Side-chain substitutions in a minibinder against mycobacterial chorismate–pyruvate lyase

A lone phenylalanine, set in a loop between two nearby glutamates, is the only aromatic residue at the site considered here on chorismate–pyruvate lyase from Mycobacterium. Much of the remaining site is helical, with isoleucines interspersed among charged and polar side chains.

The target sequence is: MTRTMLSDIDIRELDRDLQILLATNGTLTRILKIIADDEIVVEIINQQIHPTAPEIPDLERLPDSRILQRQTILKGLSSGEEFIAAEALIAMDLLPTAILRKLTETDHPIGELMVASCLEVFKETAEIWEGELPDWLVSTSERKSPAHAIARRYHMIVDGQSVIVLTEHFLPAFFAAALCGIGQANATPGAK

The starting design, a two-helix minibinder of 64 residues, is: SFSIEQLRVMIALTDNDLQYVKEKLEEAENADDPDEDKIERYKKEIESLENLLTNLVTRYQMKQ

Backbone model:
């Protein structure tokens, strides 16, 4: 997977609306509801439990634990428009059973479930990049778009330990204007 | 770009999040055995939310 990490200067070149979305560490779903003028629903693409963390960057920070990997699409209930492809890697053995049950038995966005929990959760500053969409989206075959999107990844910290790594891809079909700031010439074709 | 109404809602949500984190910071600072790392993380989150709120308010004012 090829990634181009975005510096603070690169982020300032993005569309200002995307800058706001990327700065929102809270419940992105609440803001998506406003932008889309629609309810947001979660489609689970894949969910599996690993006996140990998979080999990826940043996963060495997760404690030894069973890992719940959850891959989802956030989309508009009425429109069917797809906004975010998200992957959560969750250290199951560090979370209360009640939270795990909600994660496995419901389709709620993980950010909302963690806010509703009793846990004190800190969200670290996100890494932000432009890169290829993940293979698990391409393999669902309903996506024909070119492979690049803005993505962010951050850790949720409980008691000084990373318990969740969340990666969010801002899908280009909806966020195409937001991608215009990176490498785009400032052209106005057809202007008088 | 975001409409005036969208900006109003985002400002309200951000302000609510900011007030919540300020309450958590106060609790952490007043704990019997204060956790310095927790306090620092809350302070960073407050700074981030204040910067976002300023950006949103500026955008809102420019659209009047």
């Amino acid at each position: 997977m090829t990634r181009t990490m975005l510096s603070d200067i690169d982020i300032r070149e993005l569309d200002r609306d995307l800058q706001i979305l990327l700065a929102t560490n809270g419940t992105l779903t609440r803001i998506l509801k406003i932008i889309a003028d629609d309810e947001i629903v979660v489609e689970i693409i894949n969910q599996q439990i690993h006996p140990t963390a998979p080999e990826i960057p940043d996963l060495e920070r997760l404690p030894d634990s069973r890992i719940l990997q959850r891959q989802t699409i956030l989309k508009g209930l009425s429109s069917g428009e797809e906004f975010i492809a998200a992957e959560a890697l969750i250290a199951m053995d560090l979370l209360p059973t009640a939270i795990l049950r909600k994660l496995t038995e419901t389709d709620h966005p993980i950010g909302e479930l963690m806010v509703a929990s009793c846990l004190e959760v800190f969200k670290e500053t996100a890494e932000i990049w432009e890169g290829e969409l993940p293979d698990w989206l391409v393999s669902t075959s309903e996506r024909k778009s070119p492979a690049h999107a803005i993505a962010r990844r951050y850790h949720m910290i409980v008691d000084g330990q990373s318990v969740i790594v969340l990666t969010e891809h801002f899908l280009p079909a909806f966020f195409a204007a937001a991608l215009c700031g990176i490498g785009q010439a400032n052209a106005t074709p057809g202007a008088k | 770009s975001f409409s005036i109404e969208q900006l109003r809602v985002m400002i309200a949500l951000t302000d609510n999040d900011l007030q919540y984190v300020k309450e958590k910071l106060e609790e952490a600072e007043n704990a019997d055995d204060p956790d310095e790392d927790k306090i620092e993380r809350y302070k960073k989150e407050i700074e981030s939310l204040e910067n976002l709120l300023t950006n949103l308010v500026t955008r809102y004012q420019m659209k009047q």

All structures and outcomes described here are predictions from a model, and none has been checked by experiment. Each mutant is made from, and compared with, the working design, meaning the best design so far. Initially this is the starting design, which the model cannot place reliably on the target. Substituted positions always belong to the binder.

1. K to M at position 38, in the second helix, ranks lower than the starting design. A positive side chain gives way to a neutral one of similar length, but neither design has a dependable pose from which to explain the decline.

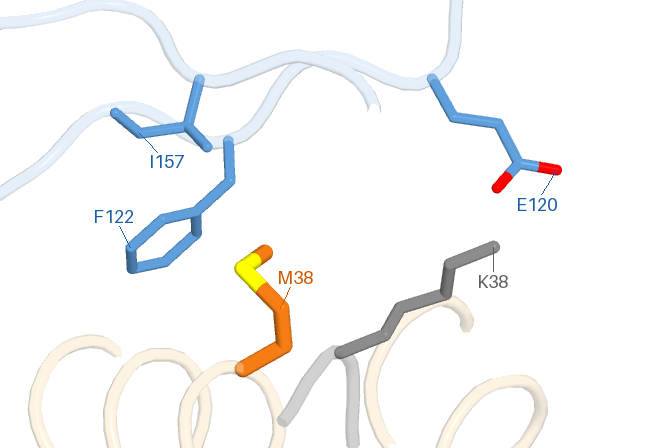
K to M at position 38, with the old side chain in gray, the new one in orange, and target residues E120, F122 and I157 in blue. Here and below, any dashes link polar atoms that lie close in one sampled model; the text counts only contacts that most of the models share.

2. Combining D to G at position 17, K to E at position 38 and L to M at position 56 reduces predicted binding. Glycine tends to destabilize helices and here falls within the first, while the second undergoes a charge reversal and a mild hydrophobic exchange. The pose remains uncertain, and the effects cannot be separated.

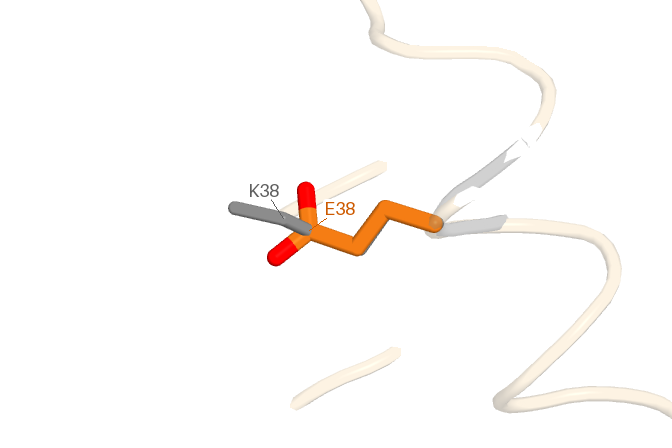
K to E at position 38, with the old binder laid onto the new pose and no target residue near enough to draw.

3. With D to E at position 17 and R to I at position 41, predicted binding is essentially unchanged. The acid on the first helix lengthens, and a positive charge on the second becomes a branched hydrocarbon. No well-defined interface emerges, and the starting design is retained.

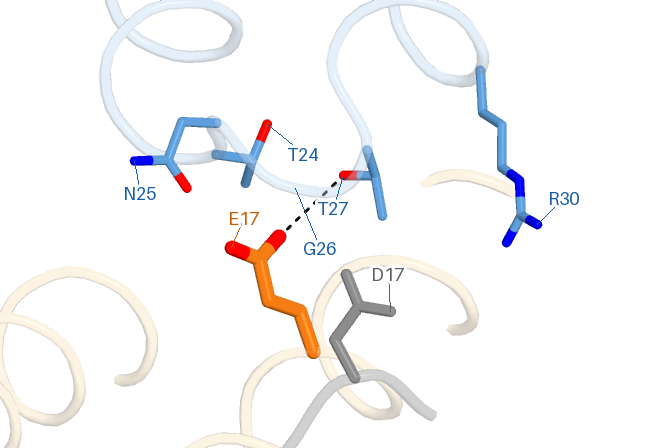
D to E at position 17, shown with target residues T24, N25, G26, T27 and R30.

4. The mutant carrying Q to E at position 6 and Y to L at position 42 is predicted to bind worse. It adds a negative charge to the first helix and removes an aromatic ring and its hydroxyl from the second. Without trustworthy contacts, either substitution could be responsible.

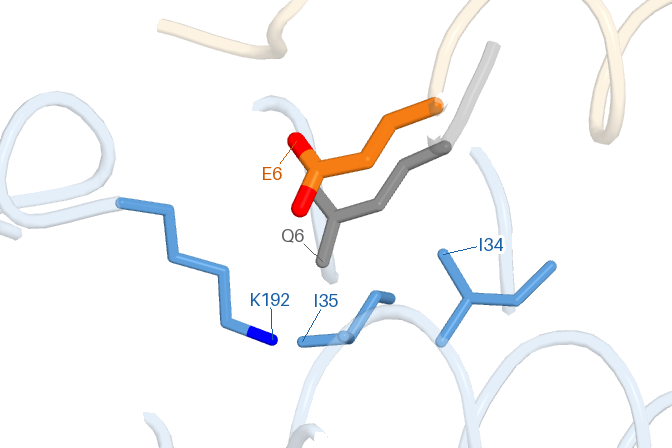
Q to E at position 6, shown with target residues I34, I35 and K192.

5. K to M at position 38, R to Y at position 41 and Y to W at position 42 together rank lower. This stretch of the second helix loses positive charge and gains aromatic bulk. The more hydrophobic surface still finds no definite place on the target.

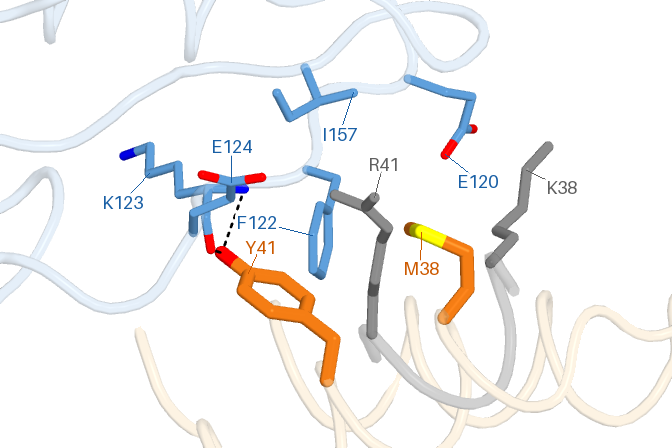
R to Y at position 41 and K to M at position 38, with target residues E120, F122, K123, E124 and I157.

6. Y to K at position 42, made alone, reduces predicted binding. Every mutant so far that replaces this tyrosine has ranked lower, which suggests that its ring or hydroxyl is useful, although the unsettled pose identifies no partner for it.

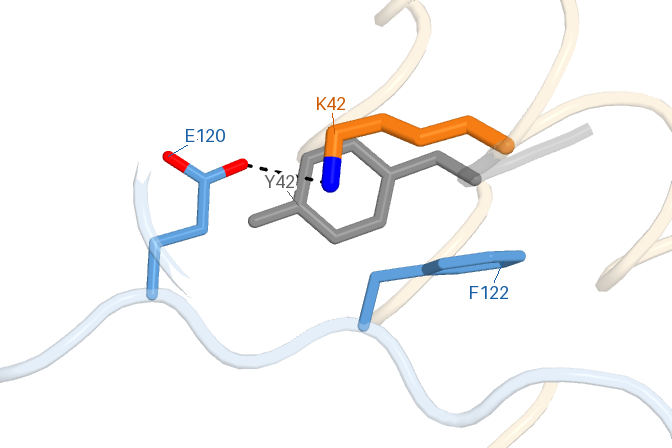
Y to K at position 42, beside target residues E120 and F122.

7. A double substitution in the second helix, L to F at position 52 and L to F at position 56, is predicted to bind worse. Both positions stay hydrophobic but become larger and more rigid. Poorer fit is a possible cause, though the binder's placement is too doubtful to confirm it.

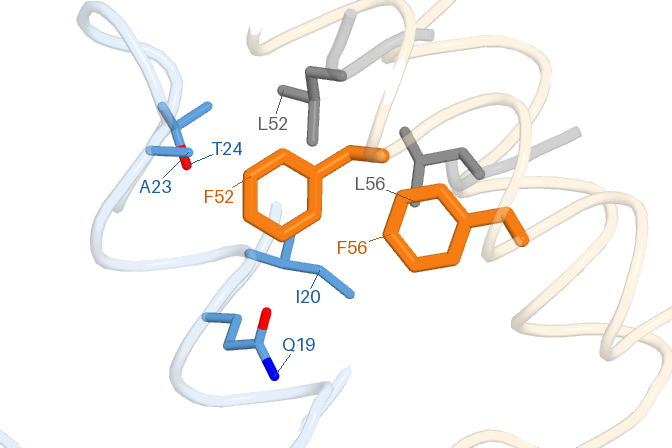
L to F at positions 52 and 56, with target residues Q19, I20, A23 and T24.

8. D to F at position 17 ranks lower. A small acid on the first helix becomes a large nonpolar ring, and again there are no reliable contacts to interpret. The starting sequence remains the working design.

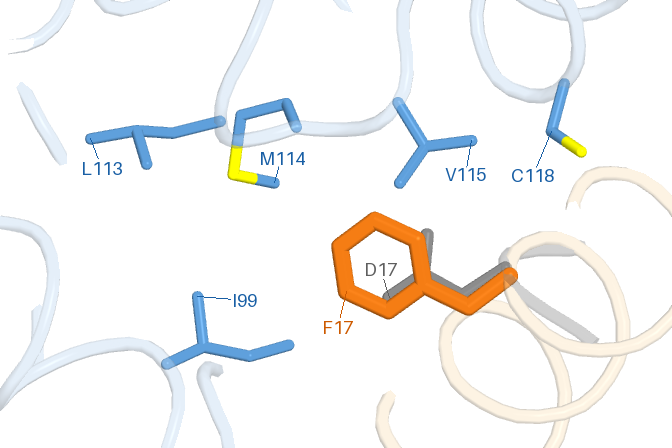
D to F at position 17, with the old binder laid onto the new pose near target residues I99, L113, M114, V115 and C118.

9. M to E at position 62 greatly improves predicted binding. With methionine near the end of the second helix, the binder had no settled pose; with glutamate it has one, including a salt bridge to target R16. Pairing these opposite charges plausibly helps fix the binder's orientation, which a neutral methionine could not do in the same way. This mutant becomes the working design.

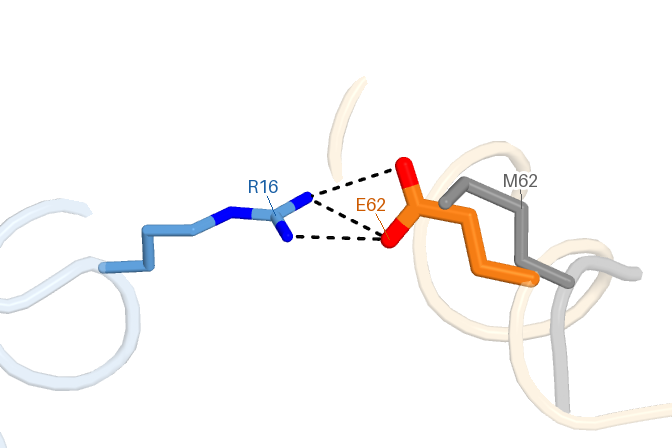
M to E at position 62, beside target residue R16.

10. The modelled interface improves with V to K at position 9, in the first helix. Valine rests against target I34, and so does lysine, so the contacts do not explain the gain. Lysine generally suits a helix better than valine, and may retain hydrophobic contact through its stem while presenting its charge to water. The substitution is carried forward.

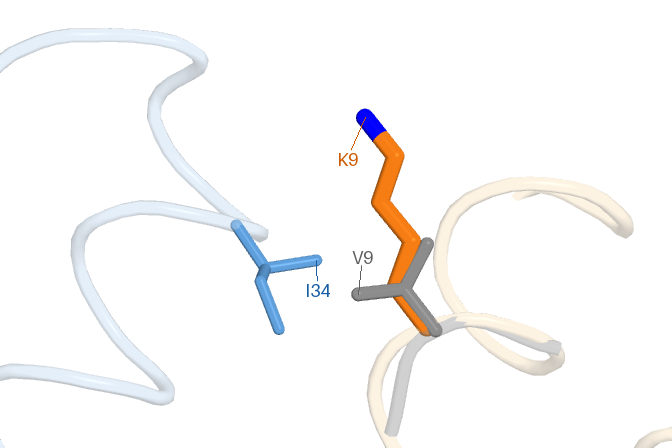
V to K at position 9, beside target residue I34.

11. F to Q at position 2 sharply reduces predicted binding. In the working design, this phenylalanine in the amino-terminal loop lies against target D17, I20, L21 and I35 and makes a backbone hydrogen bond to the same D17. With glutamine, the binder as a whole can no longer be placed reliably. The ring appears to be an anchor on a largely hydrophobic patch, where a polar amide is a poor replacement, and F2 is kept.

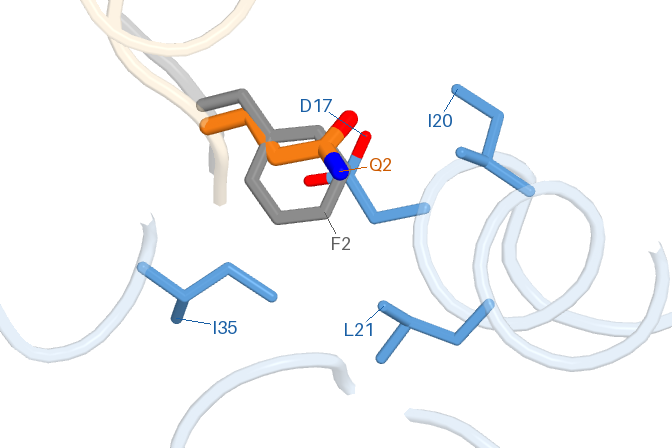
F to Q at position 2, with the mutant laid onto the earlier pose beside target residues D17, I20, L21 and I35.

12. K to R at position 38 together with R to W at position 59 is predicted to bind better. Binder R38, like the lysine before it, contacts target E120 and F122 and forms a salt bridge with E120. Further along the second helix, R59 touched target R16 and I20 and paired with target D17, but held its positive charge close to that of R16. Tryptophan gives up the salt bridge and lies against target R16, Q19 and I20. Elsewhere, binder F2 gains target R16 while losing L21 and its backbone hydrogen bond to D17, and binder M10 exchanges target I35 for I20. Replacing a repelled charge with a broad ring is a plausible explanation, but neither substitution is tested alone. Both enter the working design.

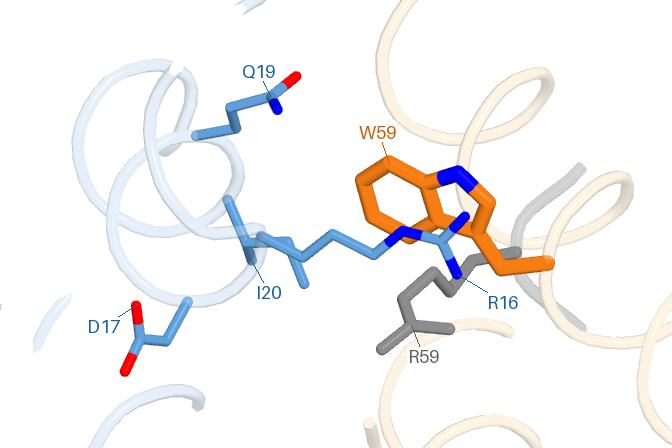
R to W at position 59, with target residues R16, D17, Q19 and I20.

13. With S to F at position 1, the modelled interface deteriorates. The terminal serine only grazes target A191 and K192, whereas phenylalanine contacts target D17, L21, I35, F175 and A178 and makes a backbone hydrogen bond to that D17. The pose shifts, however: binder F2 gains target I31 but loses R16, and binder M10 parts from target I20. The added ring may win its contacts by displacing a better arrangement, and it is not kept.

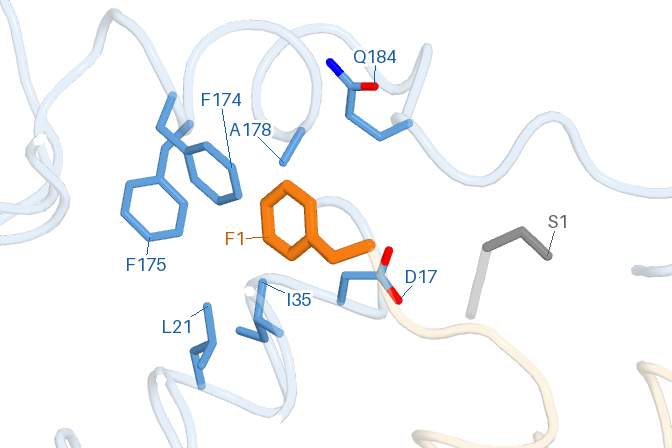
S to F at position 1, with the old binder laid onto the new pose among target residues including D17, L21, I35, F175 and A178.

14. The combination of P to K at position 34, S to E at position 48 and L to D at position 49 ranks higher. Binder position 34, in the loop between the helices, has no persistent target contact before or after. On the second helix, S48 only brushed target A23 and L49 only brushed target N25; both new acids form hydrogen bonds with N25, and binder L52 gains contact with target T24. Carboxylates are good acceptors for an asparagine amide, which may account for the improvement, although an indirect contribution from the loop cannot be excluded. All three substitutions are carried forward.

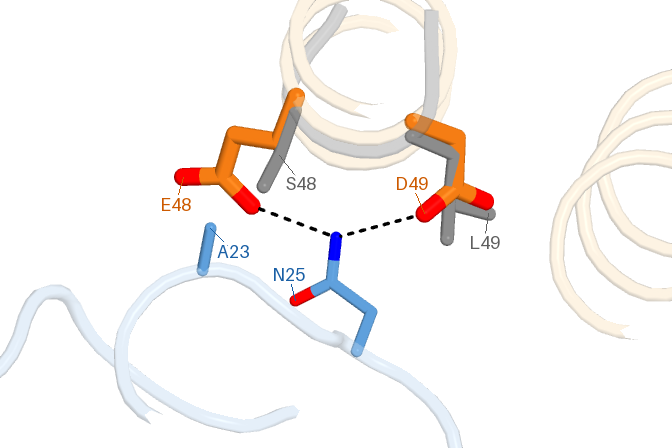
S to E at position 48 and L to D at position 49, with target residues A23 and N25.

15. Predicted binding is reduced by Y to W at position 42. Both rings lie against target E120 and F122 and form a hydrogen bond with E120. The differences appear elsewhere, as binder D17 loses its salt bridge with target R30 and touches T27, while binder L52 loses target T24. The larger indole may nudge the binder away from these partners. Together with the earlier lysine and leucine mutants, this suggests that tyrosine offers a suitable combination of size and hydrogen bonding, and it stays.

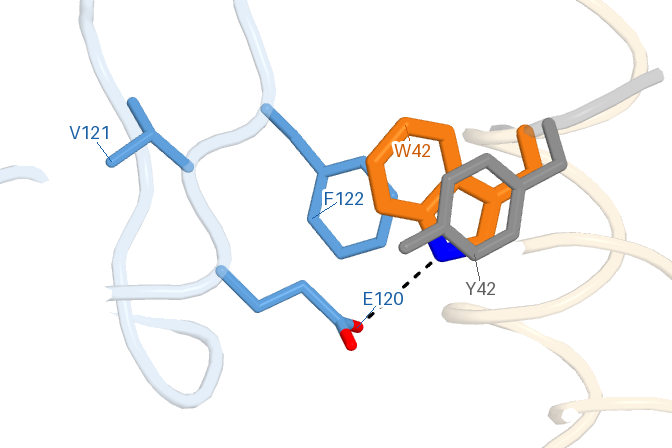
Y to W at position 42, with target residues E120, V121 and F122.

16. E to M at position 45 with L to A at position 52 leaves predicted binding about the same. Glutamate touched target N25; methionine keeps that contact, adds a backbone hydrogen bond to N25 and reaches target F122. Leucine covered target I20, A23 and T24, whereas alanine scarcely reaches I20 and A23. Contacts also lapse between binder L13 and target I34, binder D17 and target R30, and binder W59 and target I20. Gains and losses may cancel, and neither substitution is adopted.

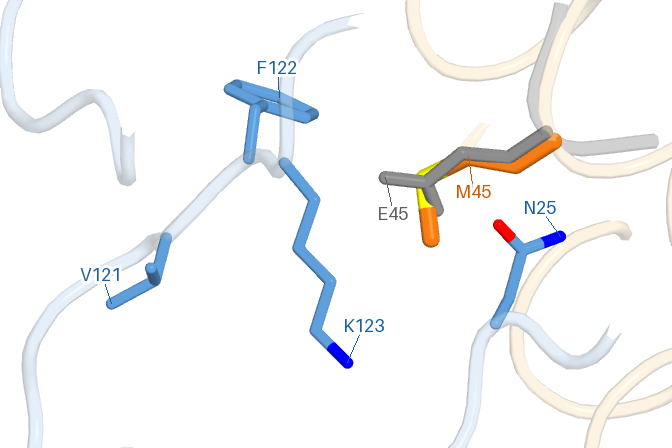
E to M at position 45, with target residues N25, V121, F122 and K123.

The best design overall is mutant 14, which ranks far higher than the start and has a confidently modelled interface. Its substituted residues are K9, K34, R38, E48, D49, W59 and E62.

Its sequence is: SFSIEQLRKMIALTDNDLQYVKEKLEEAENADDKDEDRIERYKKEIEEDENLLTNLVTWYQEKQ

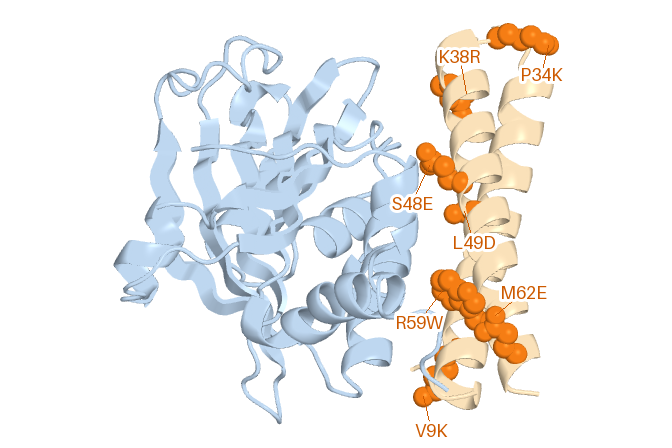
The whole final complex, with the target in pale blue, the binder in pale orange and the side chains that differ from the start as orange spheres.

The predictions favor a binder that covers the target's helical isoleucines, I20, I31, I34 and I35, with nonpolar surface. A phenylalanine at binder position 2 has the strongest support, accompanied by M10, L13, L52, L56 and W59. Binder K9 and Q6 also lie against target I34, and Q6 forms a hydrogen bond with its backbone.

Around this patch, the predictions favor matched polar partners. The clearest is a glutamate at position 62 facing target R16. Acids at positions 48 and 49 meet target N25, though their benefit is seen only in combination, and binder D17 pairs with target R30. The loop around target F122 is served by tyrosine at position 42 and by basic side chains: binder R38 pairs with target E120, R41 pairs with E124, and K44 forms a hydrogen bond with T125.

The predictions disfavor trading the ring at position 2 for a polar amide, adding a ring at position 1, and each replacement tried for Y42. Phenylalanine at position 17, or at 52 and 56 together, also ranks lower, although only in a background without a reliable pose. A positive charge beside target R16 is probably best avoided, as is extra bulk that gains local contacts at the expense of those elsewhere.